Review of a minibinder against the Mucoromycota uS7 domain protein

The target is a small ribosomal subunit protein uS7 domain-containing protein from Mucoromycota.

Target sequence: MSSSLFKTVCQHATPLFRMAPAWTRSMSNVTIVPKDEVVSQLVNTLMRDGKKARAQRLVNDSMKHLSKKIGEEKDPYNLLREAIEIASPLLKISSQKKGSKVVHVPTPLRDRQRRRRAIVWMLEAASKRGEKTFEERFASEVFDVTEGTSTVLQKKLQVHKQALANRANAQVSYGGQR

Starting binder sequence: EEEEEEEEEFEEFYEEFEEFKDNNDEELQFLMRILKQLLKRYESTDDERHRKYYKEEYNIFMAFFEEFVKKQ

Folding the sequences together gives this model.
């Protein structure tokens, strides 16, 4: 008669409690962005004339627009970091003199260099979009990178294909050429 | 079943990574870190498009890595 599991069945009924968006934070009264390396590098890349607060606001407002696209339960900054990582190339192509010839040398990029290229490409792509504000344009660009539809991904693919074609020239450490 | 064989291919690379783990060549360790990060991203994403991009990048960088090892 007394099933010890009766309460367990009631708990398996889905709780209808909905949480407030986790990122709406007490800091919404002040424009604050995460201080991790990725977001900081984006802010520094956006900054003009030393106006860091403006760059931070642009990033945060872009994340508000992104949040509307992905659902407010998800942290848009995580998606931003993922988009930058997806857009980040692994290699660059350098021209190097080898005897009397110039050869194309694929060279691996360090993390900061990778992010810089991705950020610049994404900002450039956003600037060509038709949305009214920068915040909407950049949010849409971040979303398109994560969906695989951004032209930035084609740029990255082209660089990687060129690197693969020239991989025989590959160079990571040739003395002091770091 | 066949997907499990692909996971074993990544484990085989991980075994090679462990072999080079004690190598003091900073450039080798840097390249191995990149490959490990690509595998981690491949494993952690739910999106099939992203998984395909990470798999493709892994294959490209692995070809680059193999060329680097051959030169040593």
């Amino acid at each position: 008669m007394s099933s010890s599991l009766f309460k367990t069945v009631c708990q398996h009924a889905t709780p209808l409690f909905r949480m407030a968006p986790a990122w709406t934070r007490s800091m919404s009264n002040v424009t604050i962005v995460p201080k991790d390396e990725v977001v900081s590098q984006l802010v520094n890349t956006l900054m003009r004339d030393g106006k860091k607060a403006r760059a931070q606001r642009l990033v945060n407002d872009s994340m508000k627009h992104l949040s509307k696209k992905i659902g407010e339960e998800k942290d848009p900054y995580n998606l931003l970091r993922e988009a930058i990582e997806i857009a980040s190339p692994l290699l660059k192509i350098s021209s190097q003199k080898k005897g009397s010839k110039v050869v194309h040398v694929p060279t691996p990029l360090r993390d900061r260099q990778r992010r810089r290229r991705a950020i610049v490409w994404m900002l450039e792509a956003a600037s060509k979009r038709g949305e009214k504000t920068f915040e909407e344009r950049f949010a849409s660009e971040v979303f398109d990178v994560t969906e695989g539809t951004s032209t930035v991904l084609q740029k990255k693919l082209q660089v990687h294909k060129q690197a693969l074609a020239n991989r025989a020239n590959a160079q990571v450490s040739y003395g002091g050429q770091r | 079943e066949e997907e499990e064989e692909e996971e074993e291919e990544f484990e085989e690379f991980y075994e090679e990574f462990e072999e080079f783990k004690d190598n003091n060549d900073e450039e080798l360790q840097f390249l191995m870190r990149i490959l490990k990060q690509l595998l981690k991203r491949y494993e952690s994403t739910d999106d099939e498009r992203h998984r395909k991009y990470y798999k493709e990048e892994y294959n490209i960088f692995m070809a680059f890595f193999e060329e680097f090892v051959k030169k040593q």

None of these binders has been made or assayed, and all structures and effects on binding are predictions.

Variant 1. F30H replaces Phe30 in the binder's helix 2, which rests on target Pro108 and Arg110. Binding is expected to stay about the same, so the starting design remains the current lead. His30 keeps the Arg110 contact and hydrogen-bonds to the backbone of target Leu109, which may offset the lost Pro108 packing.

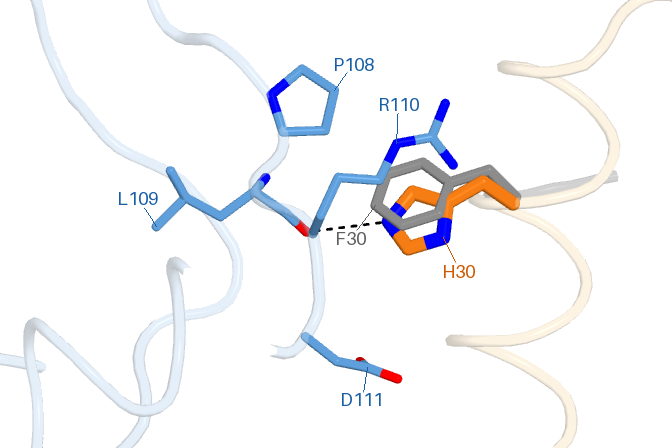
F30H, with the old side chain in gray, the new one in orange and target Pro108, Leu109, Arg110 and Asp111 in blue. Each close-up shows one of several predicted models, with close polar atoms joined by dashes; some don't hold up in repeat predictions, and the text doesn't count them.

Variant 2. E67R reverses the charge of binder Glu67, which lies in helix 3 against target Arg167 and Ala168. The swap is expected to hurt. The binder cannot be placed reliably, but repulsion from Arg167 is a plausible cause.

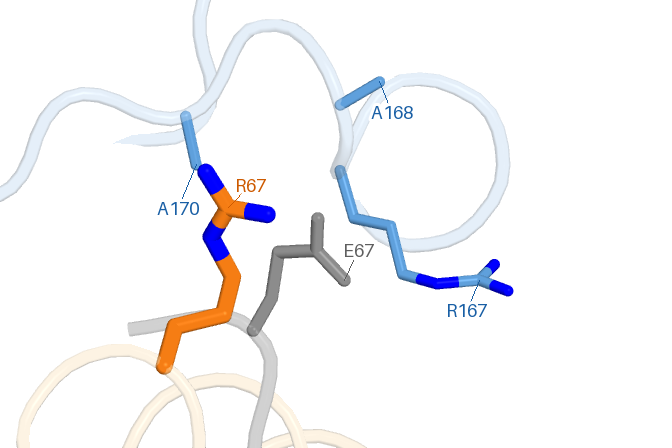
E67R with target Arg167, Ala168 and Ala170.

Variant 3. F30Q puts an amide in place of the binder ring that meets target Pro108 and Arg110. Little change is expected, and the swap is not kept. Gln30 only grazes target Leu109, Arg110 and Tyr174, suggesting that the starting design depends little on that ring.

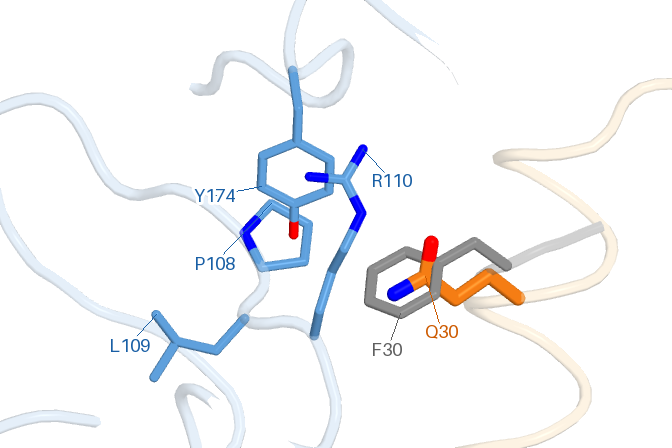
F30Q with target Pro108, Leu109, Arg110 and Tyr174.

Variant 4. R49E changes binder Arg49 in helix 3, which engages target Glu147 through packing, a salt bridge and a hydrogen bond to its backbone. This is expected to hurt. The new arrangement is uncertain, though the swap probably turns attraction to Glu147 into repulsion.

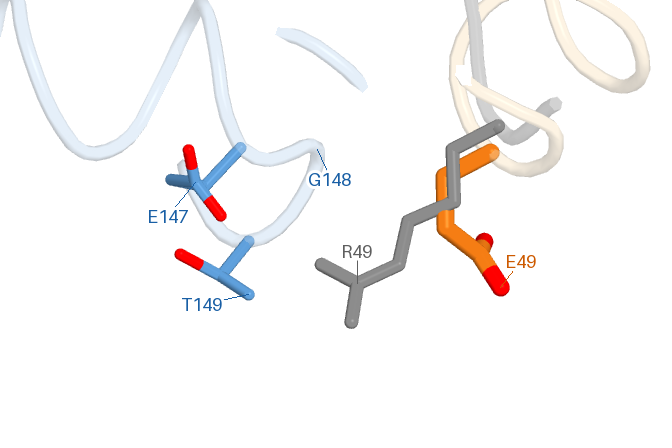
R49E with target Glu147, Gly148 and Thr149.

Variant 5. F61M exchanges binder Phe61, which reaches from helix 3 to target Leu90 and Leu91, for a flexible nonpolar chain. The expected effect is roughly neutral, and Phe61 stays. Methionine may serve similarly against the leucines, but the model is too uncertain to show its contacts.

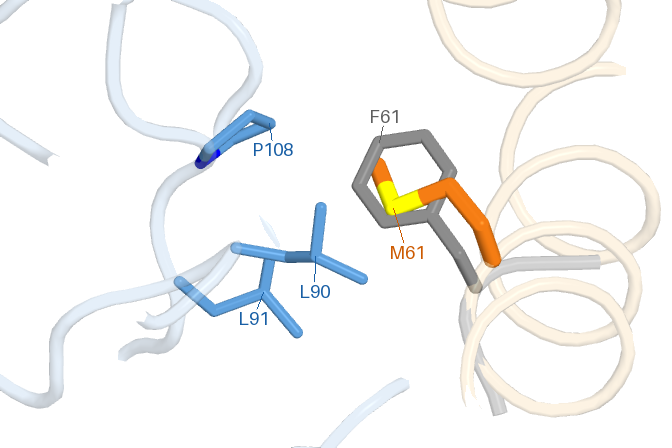
F61M with target Leu90, Leu91 and Pro108.

Variant 6. E57R alters binder Glu57 in helix 3, which touches target Leu90 and His160 and forms a salt bridge with target Lys156. Arginine here is expected to hurt. No dependable pose emerges, but placing a positive charge where an acid paired with Lys156 is the likely problem.

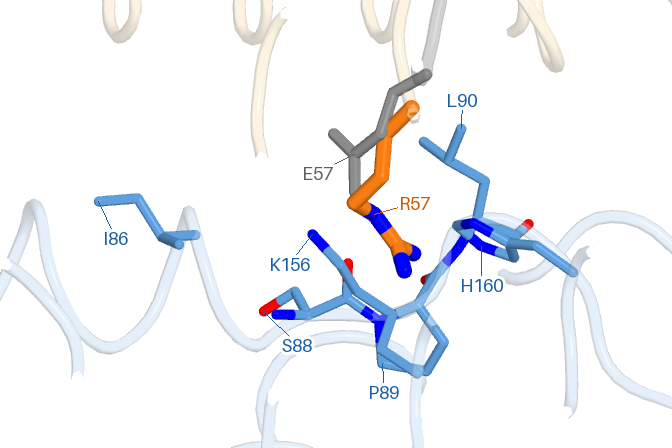
E57R, laid onto the earlier design's pose, with target Leu90, Lys156, His160 and their neighbors.

Variant 7. F68K replaces binder Phe68, which covers target Val172 from late in helix 3. The change is expected to hurt. Its geometry is unresolved, although a charged lysine is presumably a poor partner for a nonpolar valine.

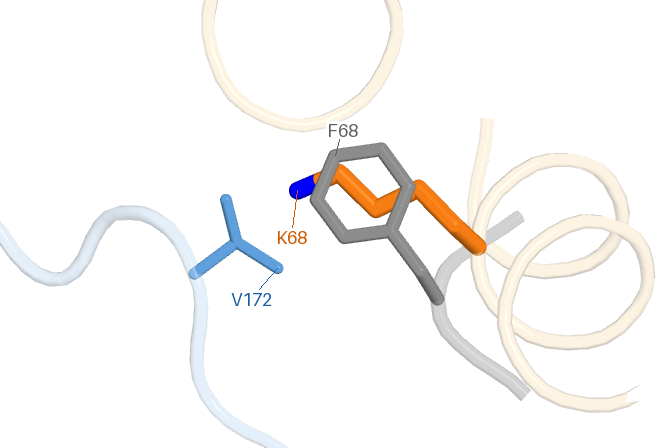
F68K, laid onto the earlier design's pose, with target Val172.

Variant 8. Y54L shortens binder Tyr54, a helix 3 residue in contact with target Ile86. Leucine is expected to hurt. With no trustworthy placement of the binder, contacts cannot explain why, but being nonpolar is apparently not enough here.

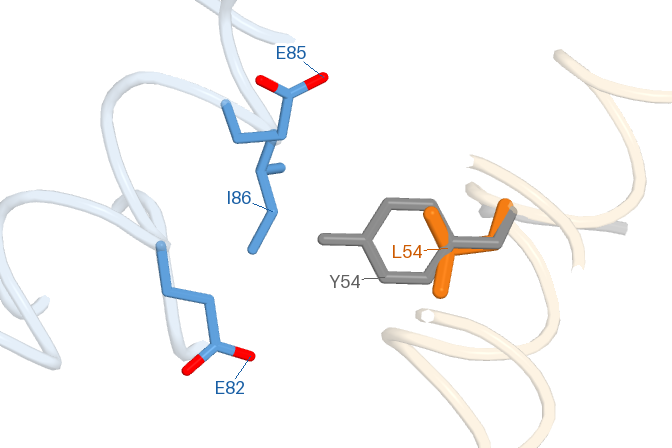
Y54L, laid onto the earlier design's pose, with target Glu82, Glu85 and Ile86.

Variant 9. Y53M replaces binder Tyr53 in helix 3, which lies against target Gly148 and Leu153 and hydrogen-bonds to the Gly148 backbone. The swap is expected to help greatly, and this variant becomes the current lead. Met53 contacts target Ile86 instead, while binder Arg33 loses its salt bridge to target Asp111. A flexible nonpolar chain may fit Ile86 well enough to outweigh the lost polar bonds.

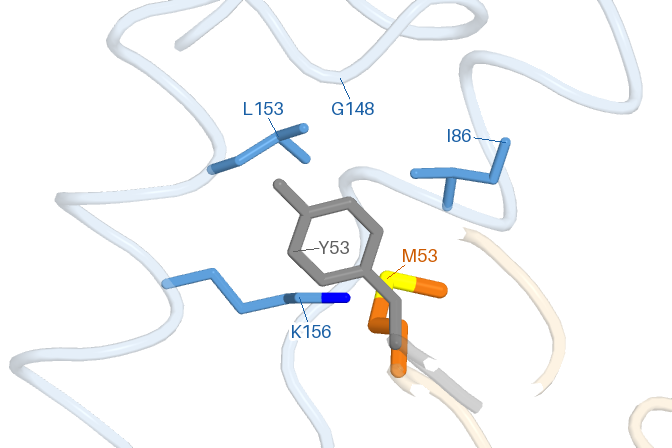
Y53M with target Ile86, Gly148, Leu153 and Lys156.

Variant 10. E67K, made with Y53M in place, puts lysine where binder Glu67 meets target Arg167 and Ala168. It is expected to hurt badly. Lys67 touches the same residues, but binder Lys71 loses its hydrogen bond to the Ala168 backbone. Since arginine also fares poorly here, positive charge beside Arg167 is the likely fault.

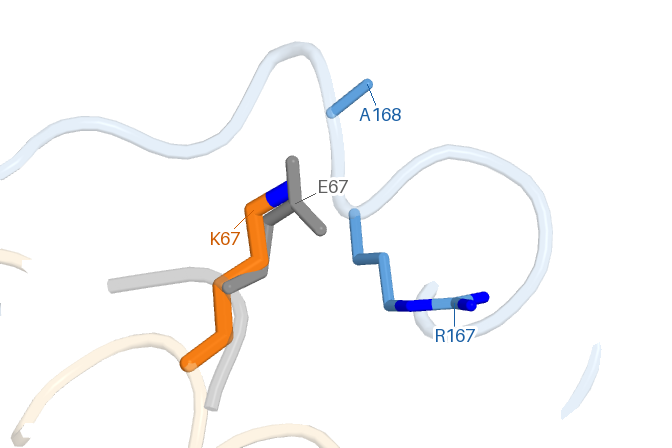
E67K with target Arg167 and Ala168.

Variant 11. L38V trims binder Leu38, which sits in helix 2 against target Leu90. No real difference is expected, and the current lead stands. Val38 still reaches Leu90, so a smaller nonpolar residue seems sufficient. Binder Glu67 also gains a salt bridge to target Arg167, without evident net benefit.

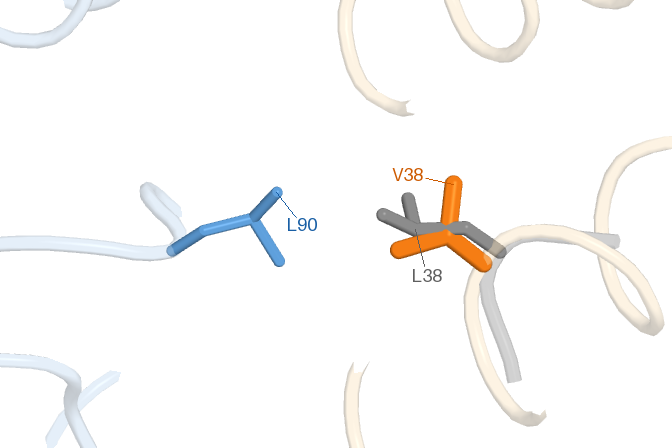
L38V with target Leu90.

Variant 12. E57K substitutes lysine for binder Glu57, the partner of target Lys156 and a neighbor of target Leu90 and His160. This swap is expected to hurt severely. The pose is unreliable, but the result agrees with E57R in suggesting that Lys156 favors an acid opposite it.

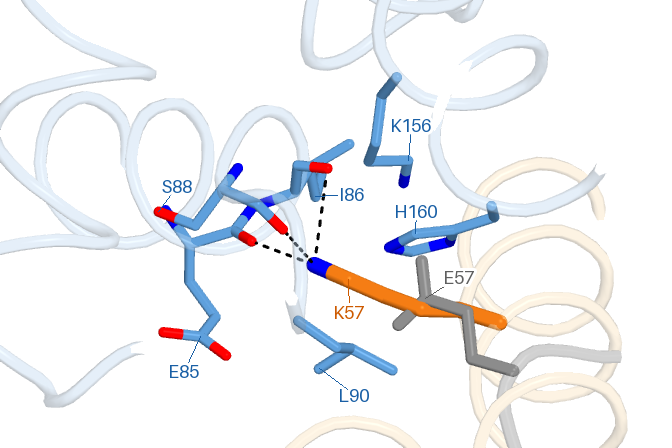
E57K with target Leu90, Lys156, His160 and their neighbors.

Variant 13. F64I changes binder Phe64 in helix 3, whose ring in the starting design contacts target Leu91, Pro106, Pro108, Ala170 and Val172. Isoleucine is expected to help, making Y53M/F64I the current lead. Ile64 settles against Ala163 and Leu164 on a target helix. Binder Arg33 regains its salt bridge to target Asp111, while binder Phe61 and Glu67 part from target Leu91 and Ala168, respectively. The smaller, branched side chain may let helix 3 sit more comfortably.

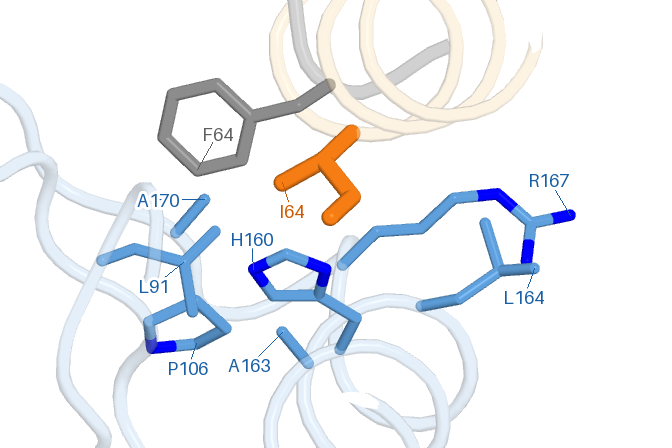
F64I with target Leu91, Pro106, Ala163, Leu164, Ala170 and their neighbors.

Variant 14. D25N neutralizes binder Asp25, a helix 2 residue with no lasting target contact. It is expected to leave binding much as it is, and is not carried forward. Asn25 finds no steady partner either, which probably explains the indifference.

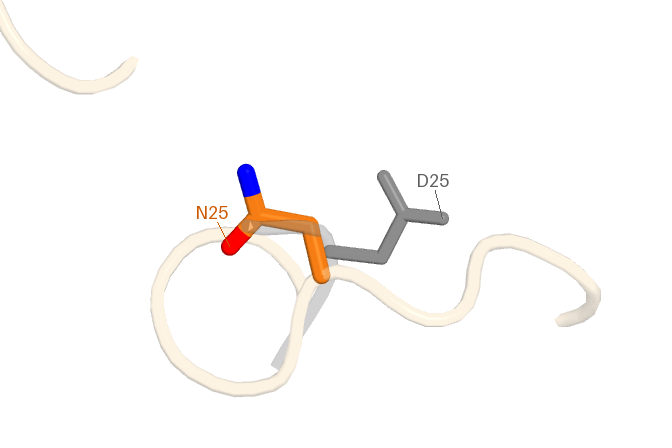
D25N, with no target residue near enough to draw.

Variant 15. D47N neutralizes Asp47, which lies in a binder loop and has no lasting target contact in the current lead. The swap is expected to hurt greatly. Asn47 hydrogen-bonds to the backbone of target Thr146 and Glu147, and the binder shifts. Some contacts form, but binder Arg49 loses its salt bridge to Glu147, and binder Glu27 and Leu31 leave target Val172. The new bonds may draw the binder into a poorer overall position.

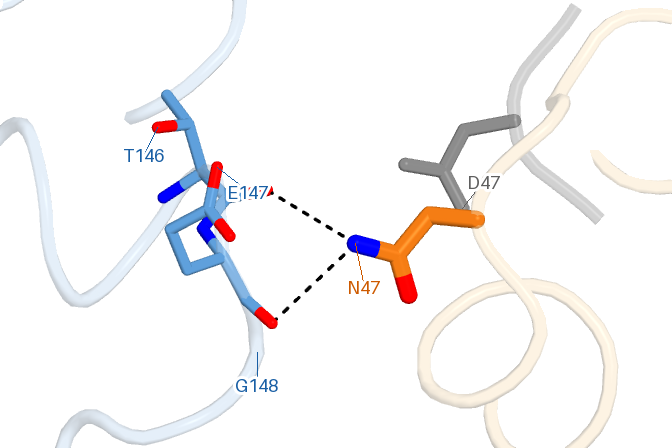
D47N with target Thr146, Glu147 and Gly148.

Variant 16. F68V puts a small nonpolar residue where binder Phe68 covers target Val172. Valine is expected to hurt. It only brushes target Ala170 and Val172, while binder Ile64 loses target Leu164 and binder Arg33 loses its salt bridge. Taken with F68K, this suggests the position needs both bulk and nonpolar character.

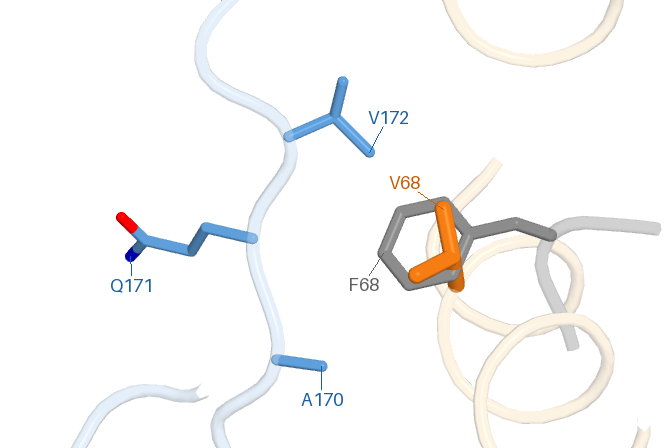
F68V with target Ala170, Gln171 and Val172.

Variant 17. F30H is now applied to Y53M/F64I, where binder Phe30 contacts target Pro108, Leu109, Arg110 and Val172. Here it is expected to hurt badly. His30 again touches Arg110 and bonds to the Leu109 backbone, but the binder moves. Binder Leu31 leaves Val172, and binder Arg49 and His50 lose hydrogen bonds to target Glu147 and Glu82, respectively. Phe30 appears to matter more once it is more widely engaged, so a swap that is neutral in one design can be costly in another.

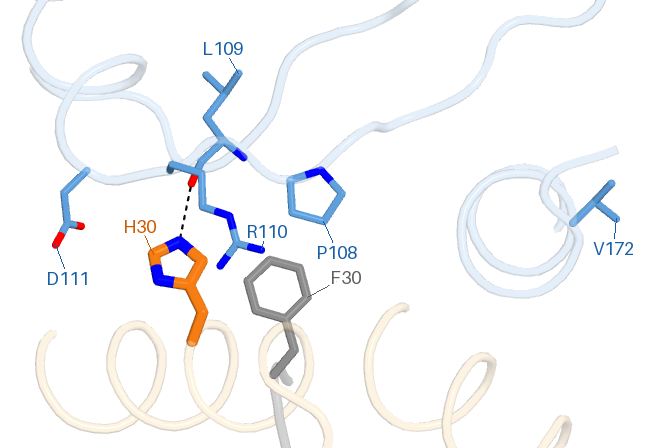
F30H with target Pro108, Leu109, Arg110, Asp111 and Val172.

The best design overall is Y53M/F64I, which has a confidently modelled interface and is predicted to bind far better than the start.

Final binder sequence: EEEEEEEEEFEEFYEEFEEFKDNNDEELQFLMRILKQLLKRYESTDDERHRKMYKEEYNIFMAIFEEFVKKQ

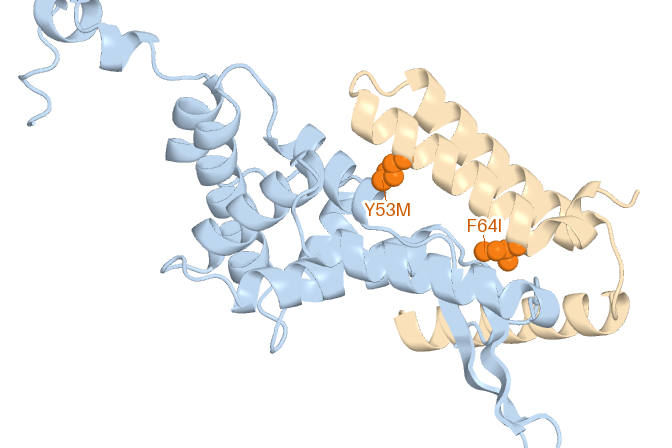
The final complex, with the target in pale blue, the binder in pale orange and the Y53M/F64I side chains as orange spheres.

The predictions favor a nonpolar core built from binder helices 2 and 3. The gains come from flexible Met53 on target Ile86 and branched Ile64 on target Ala163 and Leu164, each replacing an aromatic residue. Rings remain preferred at binder Phe30, against target Pro108 to Arg110, at binder Phe68, over target Val172, and, for unclear reasons, at binder Tyr54. Binder positions 38 and 61, both facing target Leu90, tolerate the nonpolar alternatives tried. Binder Leu31 and Phe65 add packing around target Pro108 and Val172, though no swap tests them.

Around that core, the predictions favor complementary charges: binder Arg49 opposite target Glu147, binder Glu57 opposite target Lys156, and binder Glu67 near target Arg167. Untested polar contacts join binder Arg33 and Gln37 to target Asp111, binder Arg41 to target Glu85, and binder His50 to target Glu82 and Thr146. In the binder, the predictions argue against reversing the charge at 49, 57 or 67, a small or charged residue at 68, leucine at 54, histidine at 30 in the final design, and asparagine at 47, where new hydrogen bonds come with a poorer overall fit.